The starting design is a 64-residue helical minibinder that rests its second and third helices against a bacterial type II toxin-antitoxin system toxin of the RelE/ParE family. All structures and binding effects described here are computed, and none is measured.

Target sequence: MTQWKIEFYQSPSGNPVVYDWFLEQEAKVKARFAQIFDLLQDKGTSVGMPYVRPIVNTKLYEIRVEQSTNIYRIFYFAYTGRRFILLHGFQKKTQKTPKKEIELAEKRRKEFLAQETQVQQPNNSKTKKKRKK

Starting binder: MKLTRRQLREFIALMERAFRVLDRRAGTEQAINGFPVLNFAYRYVKNTGRTTPALIKFVEEILQ

Predicted structure:
Amino acid sequence: MTQWKIEFYQSPSGNPVVYDWFLEQEAKVKARFAQIFDLLQDKGTSVGMPYVRPIVNTKLYEIRVEQSTNIYRIFYFAYTGRRFILLHGFQKKTQKTPKKEIELAEKRRKEFLAQETQVQQPNNSKTKKKRKK
Amino acid sequence: MKLTRRQLREFIALMERAFRVLDRRAGTEQAINGFPVLNFAYRYVKNTGRTTPALIKFVEEILQ
Repeated sequence: MTQWKIEFYQSPSGNPVVYDWFLEQEAKVKARFAQIFDLLQDKGTSVGMPYVRPIVNTKLYEIRVEQSTNIYRIFYFAYTGRRFILLHGFQKKTQKTPKKEIELAEKRRKEFLAQETQVQQPNNSKTKKKRKK
Repeated sequence: MKLTRRQLREFIALMERAFRVLDRRAGTEQAINGFPVLNFAYRYVKNTGRTTPALIKFVEEILQ
């Protein structure tokens, strides 16, 4: 059975901002996220509550971590090739997820898809030898 | 950042040393919290060939 892959959104400058955010969290929060990442890699889309849940009216899912009174989330989506793309990590300050967090994740999802179209099917890539003398 | 094949082998070896350190510290809070992160990172690096300064720092802190 083929494992799923966890991939992290990279900013236009190539910085893996979500991965860095994850590594900056306190030790218990990091450990909890890492355990859920392993579940996603092993079980794929069969992983559900309480670890993840879909975000209504989007293609997004959220990874759910709570530590003491603090609430942490990572938004992600499932992409072709058994790839989970992690788009945005944040700490919730209120009971309700701010609309801005969903909007940022959706923006990054669209950016990722645009970049993947160029990489997966590039006309200006060097995967095809098109040089003429 | 993407690693060369040699850099990948070297970083994998470094991570395997970190596993042994945490194993010797089994039962401690460091090991309990460190193993899931190191395990995920190990699989991530093997699968992608990529690392970051933050991951390198995490591994080095275990070894220190």

Binder helix 2 supplies most of the interface. Its F40 sits among target I6, F8 and F37, while its E29 and R43 form salt bridges with target K28 and D38, respectively. Helix 3 lies against target Y19 and L23. Each mutant is built on and compared with the baseline, the best design up to that point.

## Mutant 1: L55I+F58M

In binder helix 3, L55 contacts target Y19 and L23, and F58 grazes target K30. The predicted binding call for L55I+F58M is a loss. No reliable pose emerges, and the effects of the two replacements cannot be separated.

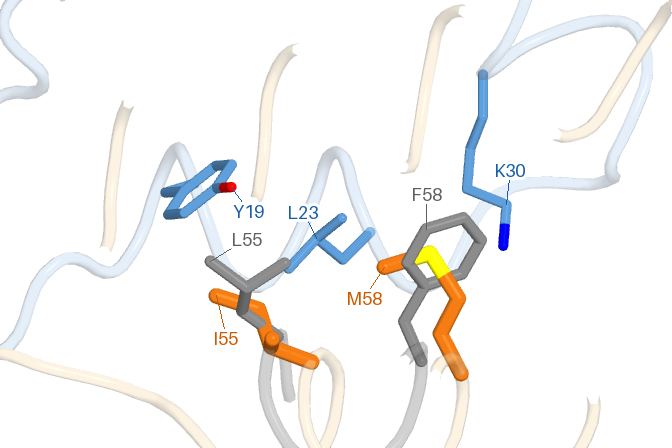
L55I+F58M near target Y19, L23 and K30, with old side chains gray, new ones orange and target residues blue. The close-ups each come from a single predicted structure, whose polar contacts are dashed; the text counts only contacts that most of the models share.

## Mutant 2: F40D

Binder F40 nestles against target I6, F8 and F37. When F40D enters the binder, predicted affinity falls. The complex is no longer modelled with confidence, probably because a short, charged side chain suits this hydrophobic patch poorly.

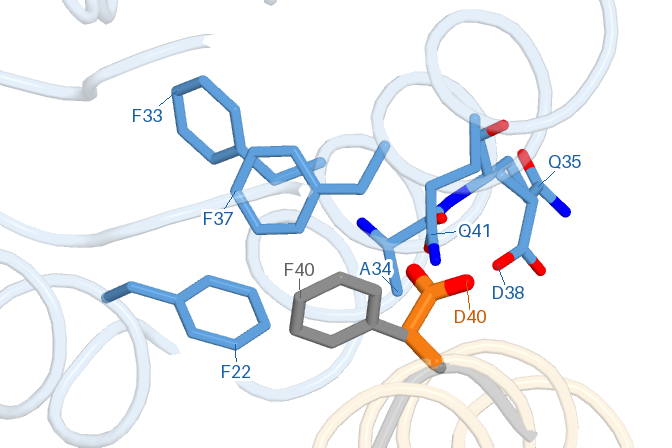
F40D overlaid on the baseline pose, near target F22, F37 and D38.

## Mutant 3: A54P

A54, early in binder helix 3, touches target L23. Placed in the baseline, A54P shifts predicted binding strongly for the better and is carried forward. Proline contacts target D20, L23 and E24, and binder R43 gains a hydrogen bond to target Q41. The rigid ring may both broaden the packing and steady the start of the helix.

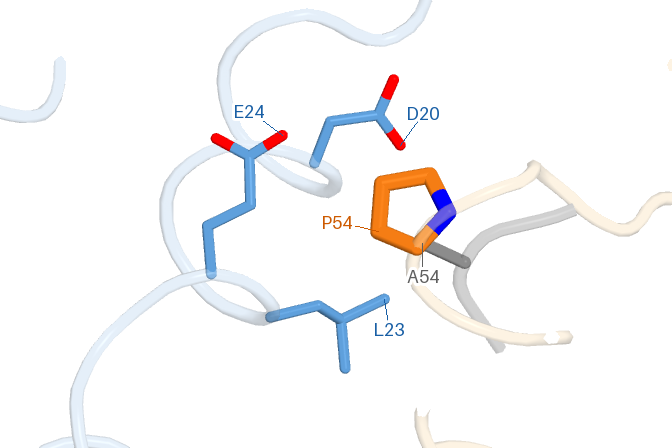
A54P beside target D20, L23 and E24.

## Mutant 4: F40E

Binder F40 now contacts target F22 as well as I6, F8 and F37. The computed call for F40E is a large loss of binding. The pose is uncertain. Although longer than aspartate, glutamate presumably brings the same unwelcome charge to a nonpolar site.

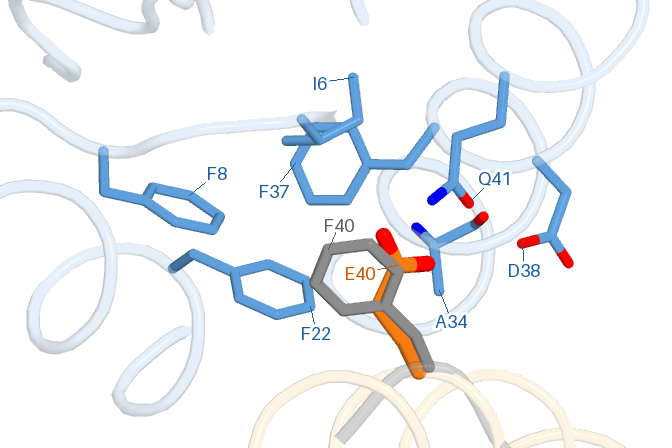
F40E overlaid on the baseline pose, near target I6, F8, F22 and F37.

## Mutant 5: A41Y

A41, in binder helix 2, only brushes target Y19. With A41Y in the binder, expected affinity drops sharply. No dependable pose remains, suggesting too little room for an aromatic ring.

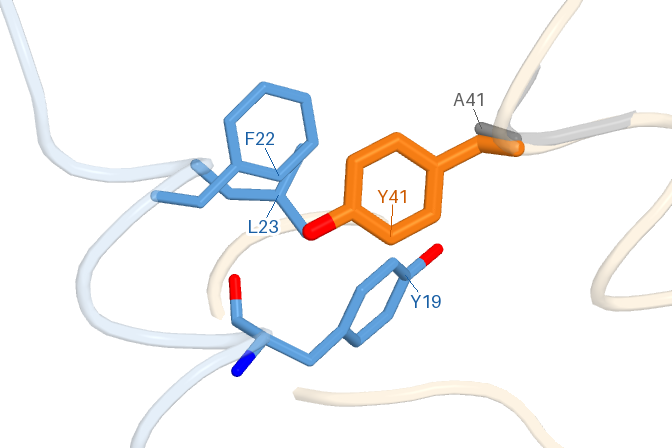
A41Y overlaid on the baseline pose, near target Y19, F22 and L23.

## Mutant 6: E29R+N33M

In binder helix 2, E29 pairs with target K28, and N33 lies against target A27, K28 and A31. E29R+N33M shifts modelled binding strongly for the worse. The binder cannot be placed reliably. Repulsion between arginine and target K28 is plausible, but methionine may also contribute.

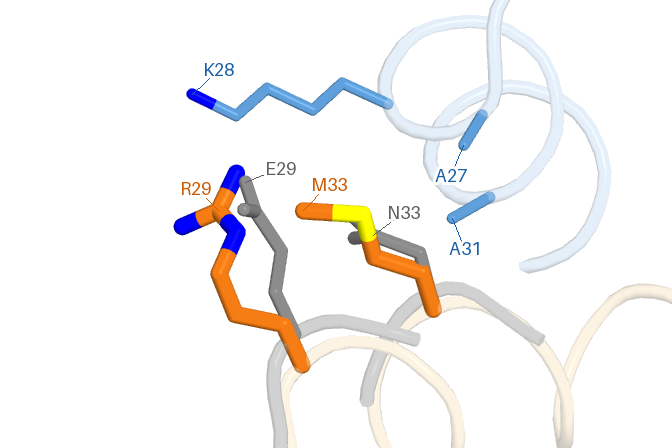
E29R+N33M near target A27, K28 and A31.

## Mutant 7: L55M

Binder L55 rests on target L23 in this baseline. The predicted call for L55M is a large loss. Methionine reaches target P16 and Y19 instead, and the pose moves. Binder V37 gains contacts with target Y19 and F22, but binder E29 loses its salt bridge and N33 leaves target A27 and K28. The longer side chain seems to reseat the binder at the expense of these distant contacts.

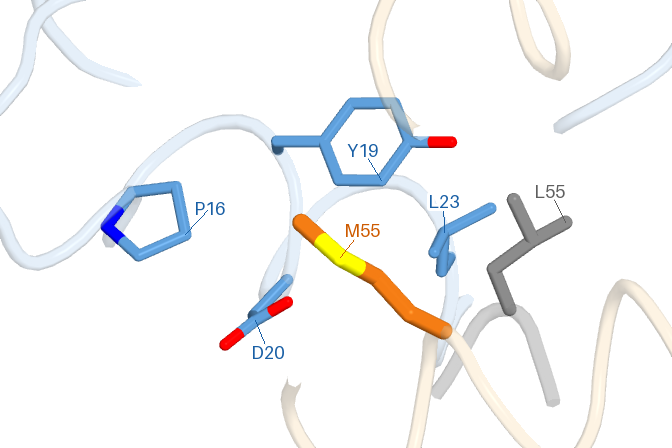
L55M among target P16, Y19, D20 and L23.

## Mutant 8: T52R

T52, in the binder loop before helix 3, contacts target Y19 and D20 and hydrogen-bonds to the latter. When T52R is introduced, computed affinity falls steeply. Arginine finds no lasting partner and the pose shifts, separating binder R43 from target D38 and Q41, and binder P54 from target D20. The small hydroxyl-bearing residue appears to anchor the loop.

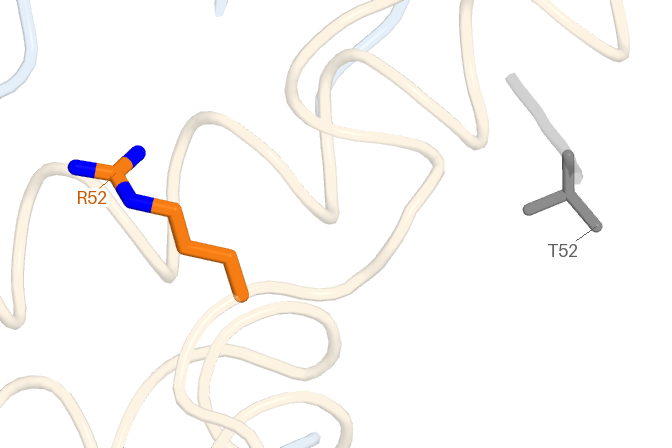
T52R with the old binder overlaid on the new pose and no target residue close enough to draw.

## Mutant 9: P54K

Binder P54 sits against target D20, L23 and E24. P54K moves predicted binding far in the unfavorable direction. Lysine keeps those neighbors and adds a salt bridge to target E24, but binder F40 loses target F22 and binder R43 loses its bond to target Q41. The charge pair apparently cannot compensate for proline's rigidity.

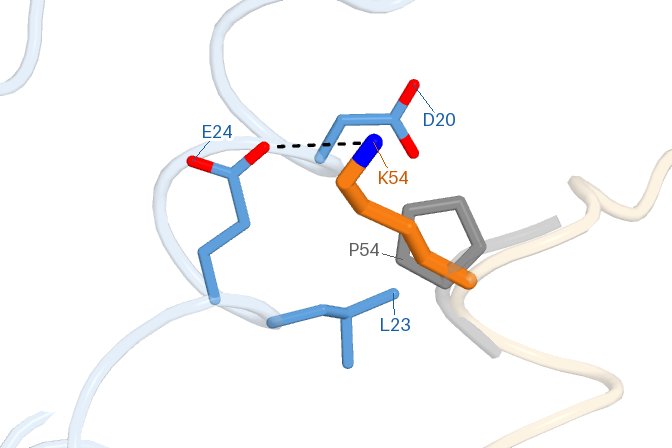
P54K beside target D20, L23 and E24.

## Mutant 10: L55F

Binder L55 leans on target L23. The computed call for L55F is a large loss. No trustworthy pose results. Together with the methionine and paired isoleucine replacements, this suggests that leucine's shape matters beyond its hydrophobicity.

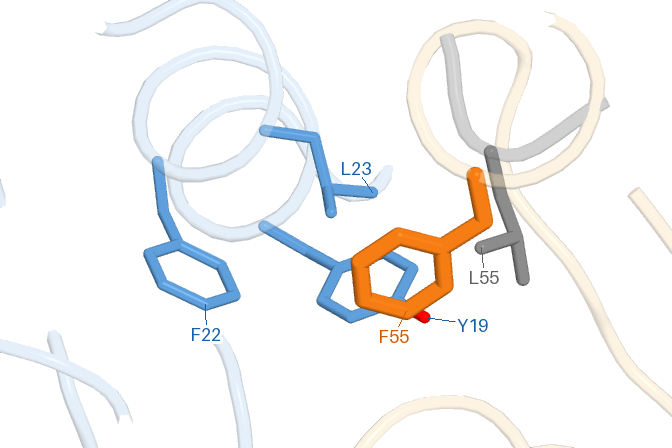
L55F overlaid on the baseline pose, near target Y19, F22 and L23.

## Mutant 11: N33Y+T52S

Binder N33 contacts target A27, K28 and A31, while binder T52 touches target Y19 and hydrogen-bonds to target D20. With N33Y+T52S, predicted affinity roughly holds, and the baseline is unchanged. Tyrosine keeps the same neighbors and serine keeps the hydrogen bond, though threonine's packing and the binder's E29 salt bridge disappear. The hydroxyl may be the key feature at 52, unless the replacements offset each other.

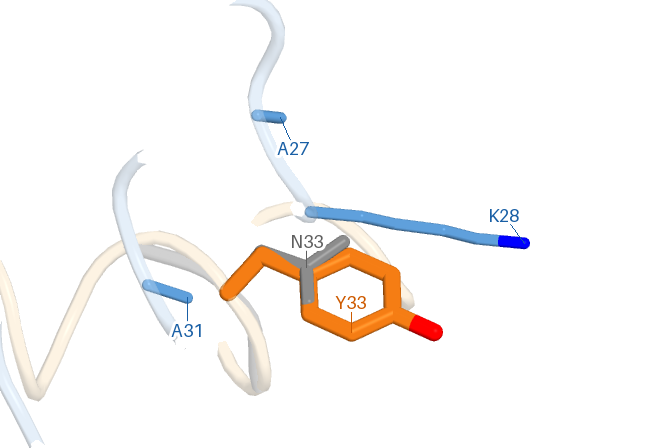
N33Y beside target A27, K28 and A31.

## Mutant 12: E29K+P54V

Binder E29 pairs with target K28, and binder P54 contacts target D20, L23 and E24. E29K+P54V shifts computed binding very unfavorably. Lysine has no stable contact, valine keeps proline's neighbors, and binder L55 picks up target Y19. Charge reversal, lost rigidity or both could be responsible.

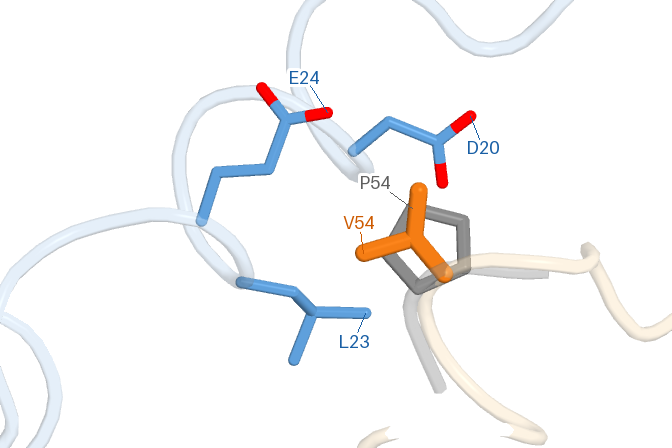
P54V beside target D20, L23 and E24.

## Mutant 13: V37Q

V37, midway along binder helix 2, touches target K30. The predicted call for V37Q is a large loss. The binder's placement becomes uncertain, perhaps because a longer, polar side chain fits badly where compact valine sat.

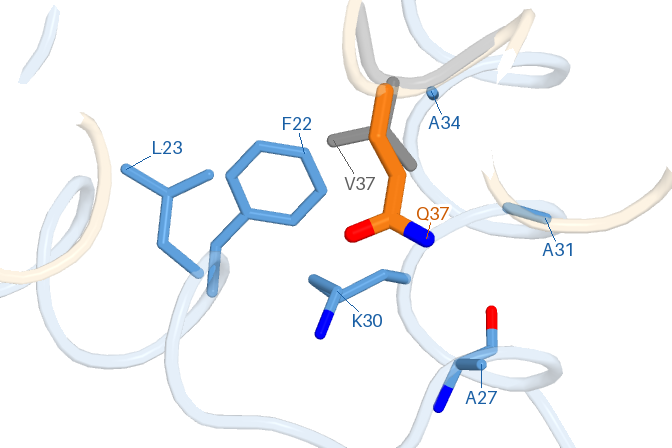
V37Q overlaid on the baseline pose, near target F22, L23 and K30.

## Mutant 14: F58L

Binder F58 now lies against target K30. When F58L enters the binder, modelled affinity falls sharply. There is no reliable pose to inspect, but the broad ring may cover lysine's aliphatic stem, or support the binder's fold, better than leucine does.

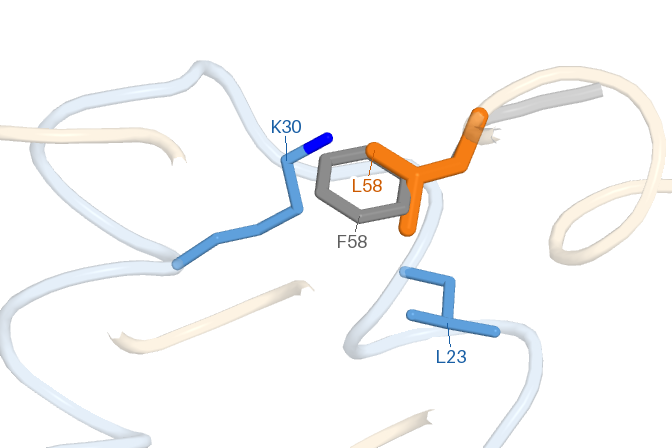
F58L near target L23 and K30.

## Mutant 15: T52H

Binder T52 contacts target Y19 and hydrogen-bonds to target D20. In the baseline, T52H shifts expected binding strongly for the worse. Histidine touches target P16 and Y19 without that bond. Binder R43, P54 and F58 also lose contacts with target Q41, E24 and K30, respectively, which again points to an anchoring role for the hydroxyl.

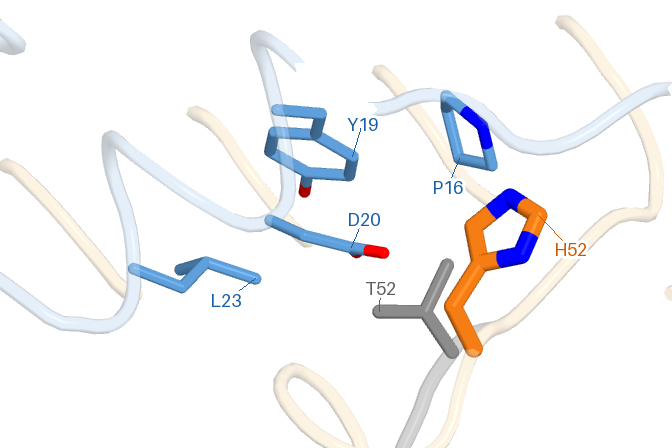
T52H among target P16, Y19, D20 and L23.

## Mutant 16: N47R+K57R

Neither N47, late in binder helix 2, nor K57, in helix 3, contacts the target consistently. The predicted call for N47R+K57R is a gain, and both replacements join the baseline. R47 lies along target K5 and hydrogen-bonds to the target I6 backbone, while R57 grazes target E24. Binder F40 gains contact with target Q41 as binder R43 loses its bond there. Arginine's reach to the target strand may explain the gain, though this pair does not isolate it.

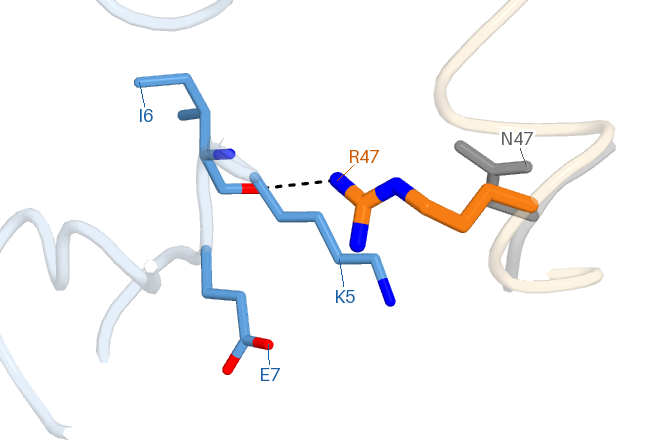
N47R beside target K5, I6 and E7.

## Mutant 17: R57S

Binder R57 only skims target E24. With R57S in the binder, computed affinity stays about level, and the baseline keeps arginine. Serine makes no persistent contact, so position 57 seems to matter little, leaving N47R the likelier source of the preceding gain.

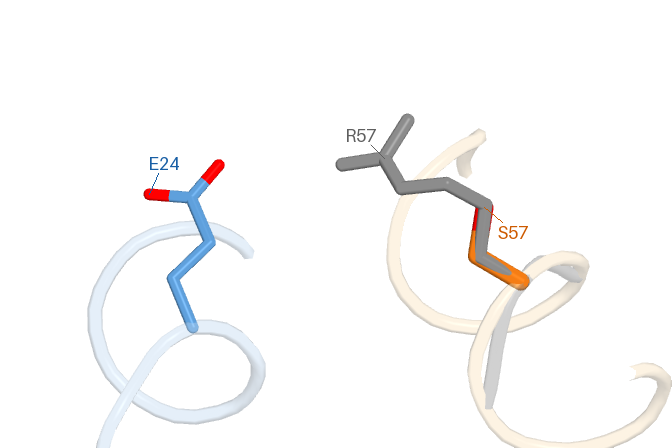
R57S near target E24.

## Mutant 18: P36W

P36, in binder helix 2, contacts target A31 and Q35. P36W shifts predicted binding unfavorably. Tryptophan keeps both contacts and adds target D38, but binder N33 loses target A27 and K28. The added bulk may lever the neighboring helical turn away.

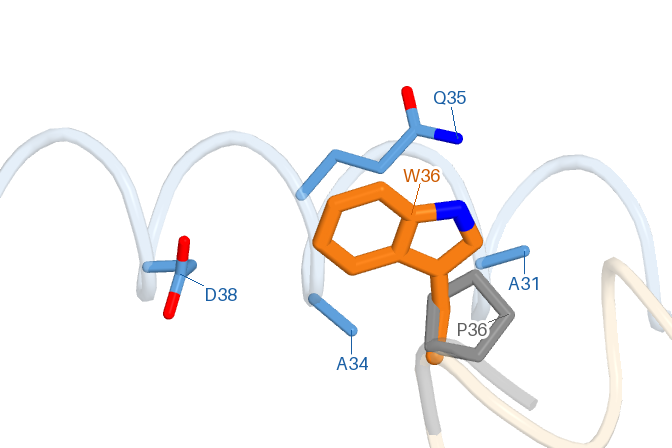
P36W beside target A31, A34, Q35 and D38.

## Mutant 19: Y44Q

Y44, in binder helix 2, rests on target F8 and Y19. The computed call for Y44Q is a gain, and the replacement is kept. Glutamine trades that packing for a hydrogen bond to the target I6 backbone. An amide probably complements the exposed backbone of this strand better than a bulky ring does.

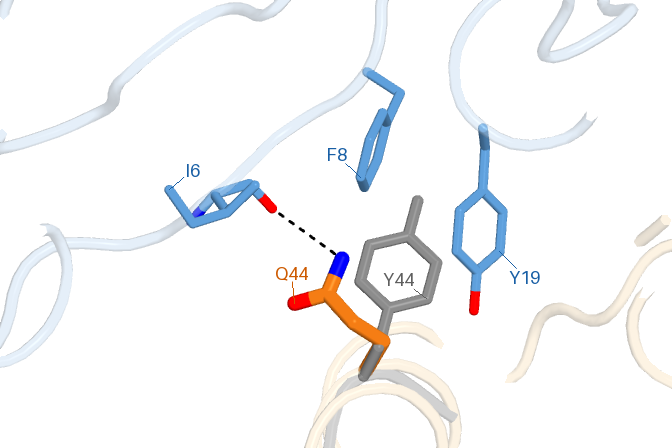
Y44Q near target I6, F8 and Y19.

## The final design and the target's preferences

The best design is mutant 19, which carries Y44Q+N47R+A54P+K57R. Its predicted binding is far better than that of the start, and its interface is modelled with confidence.

Final binder: MKLTRRQLREFIALMERAFRVLDRRAGTEQAINGFPVLNFAYRQVKRTGRTTPPLIRFVEEILQ

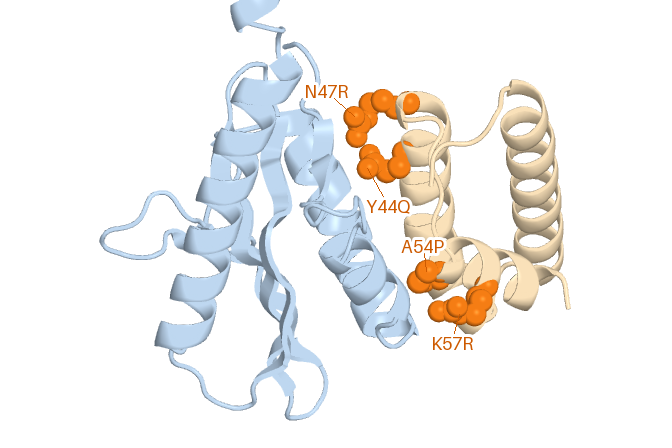
The final complex, with the target pale blue, the binder pale orange and side chains that differ from the start as orange spheres.

On binder helix 2, the predictions favor a large hydrophobic residue, F40, against target I6, F8, F22 and F37, with Q44 and probably R47 helping through hydrogen bonds to the target I6 backbone. They prefer compact residues at binder positions 36, 37 and 41. In the loop and helix 3, they favor a small hydroxyl side chain at 52 for target D20, proline at 54 and leucine at 55 against target L23, and phenylalanine at 58 against target K30. Binder E29 and R57 form salt bridges with target K28 and E24 in the final model, but neither is shown to be essential.

The predictions argue against acidic residues at binder position 40, added bulk at 36, 37, 41 or 52, and reshaping of 54, 55 or 58. A positive charge at 29 is suspect, although it appears only in paired replacements. A new local contact is generally not favored when it unseats established contacts elsewhere.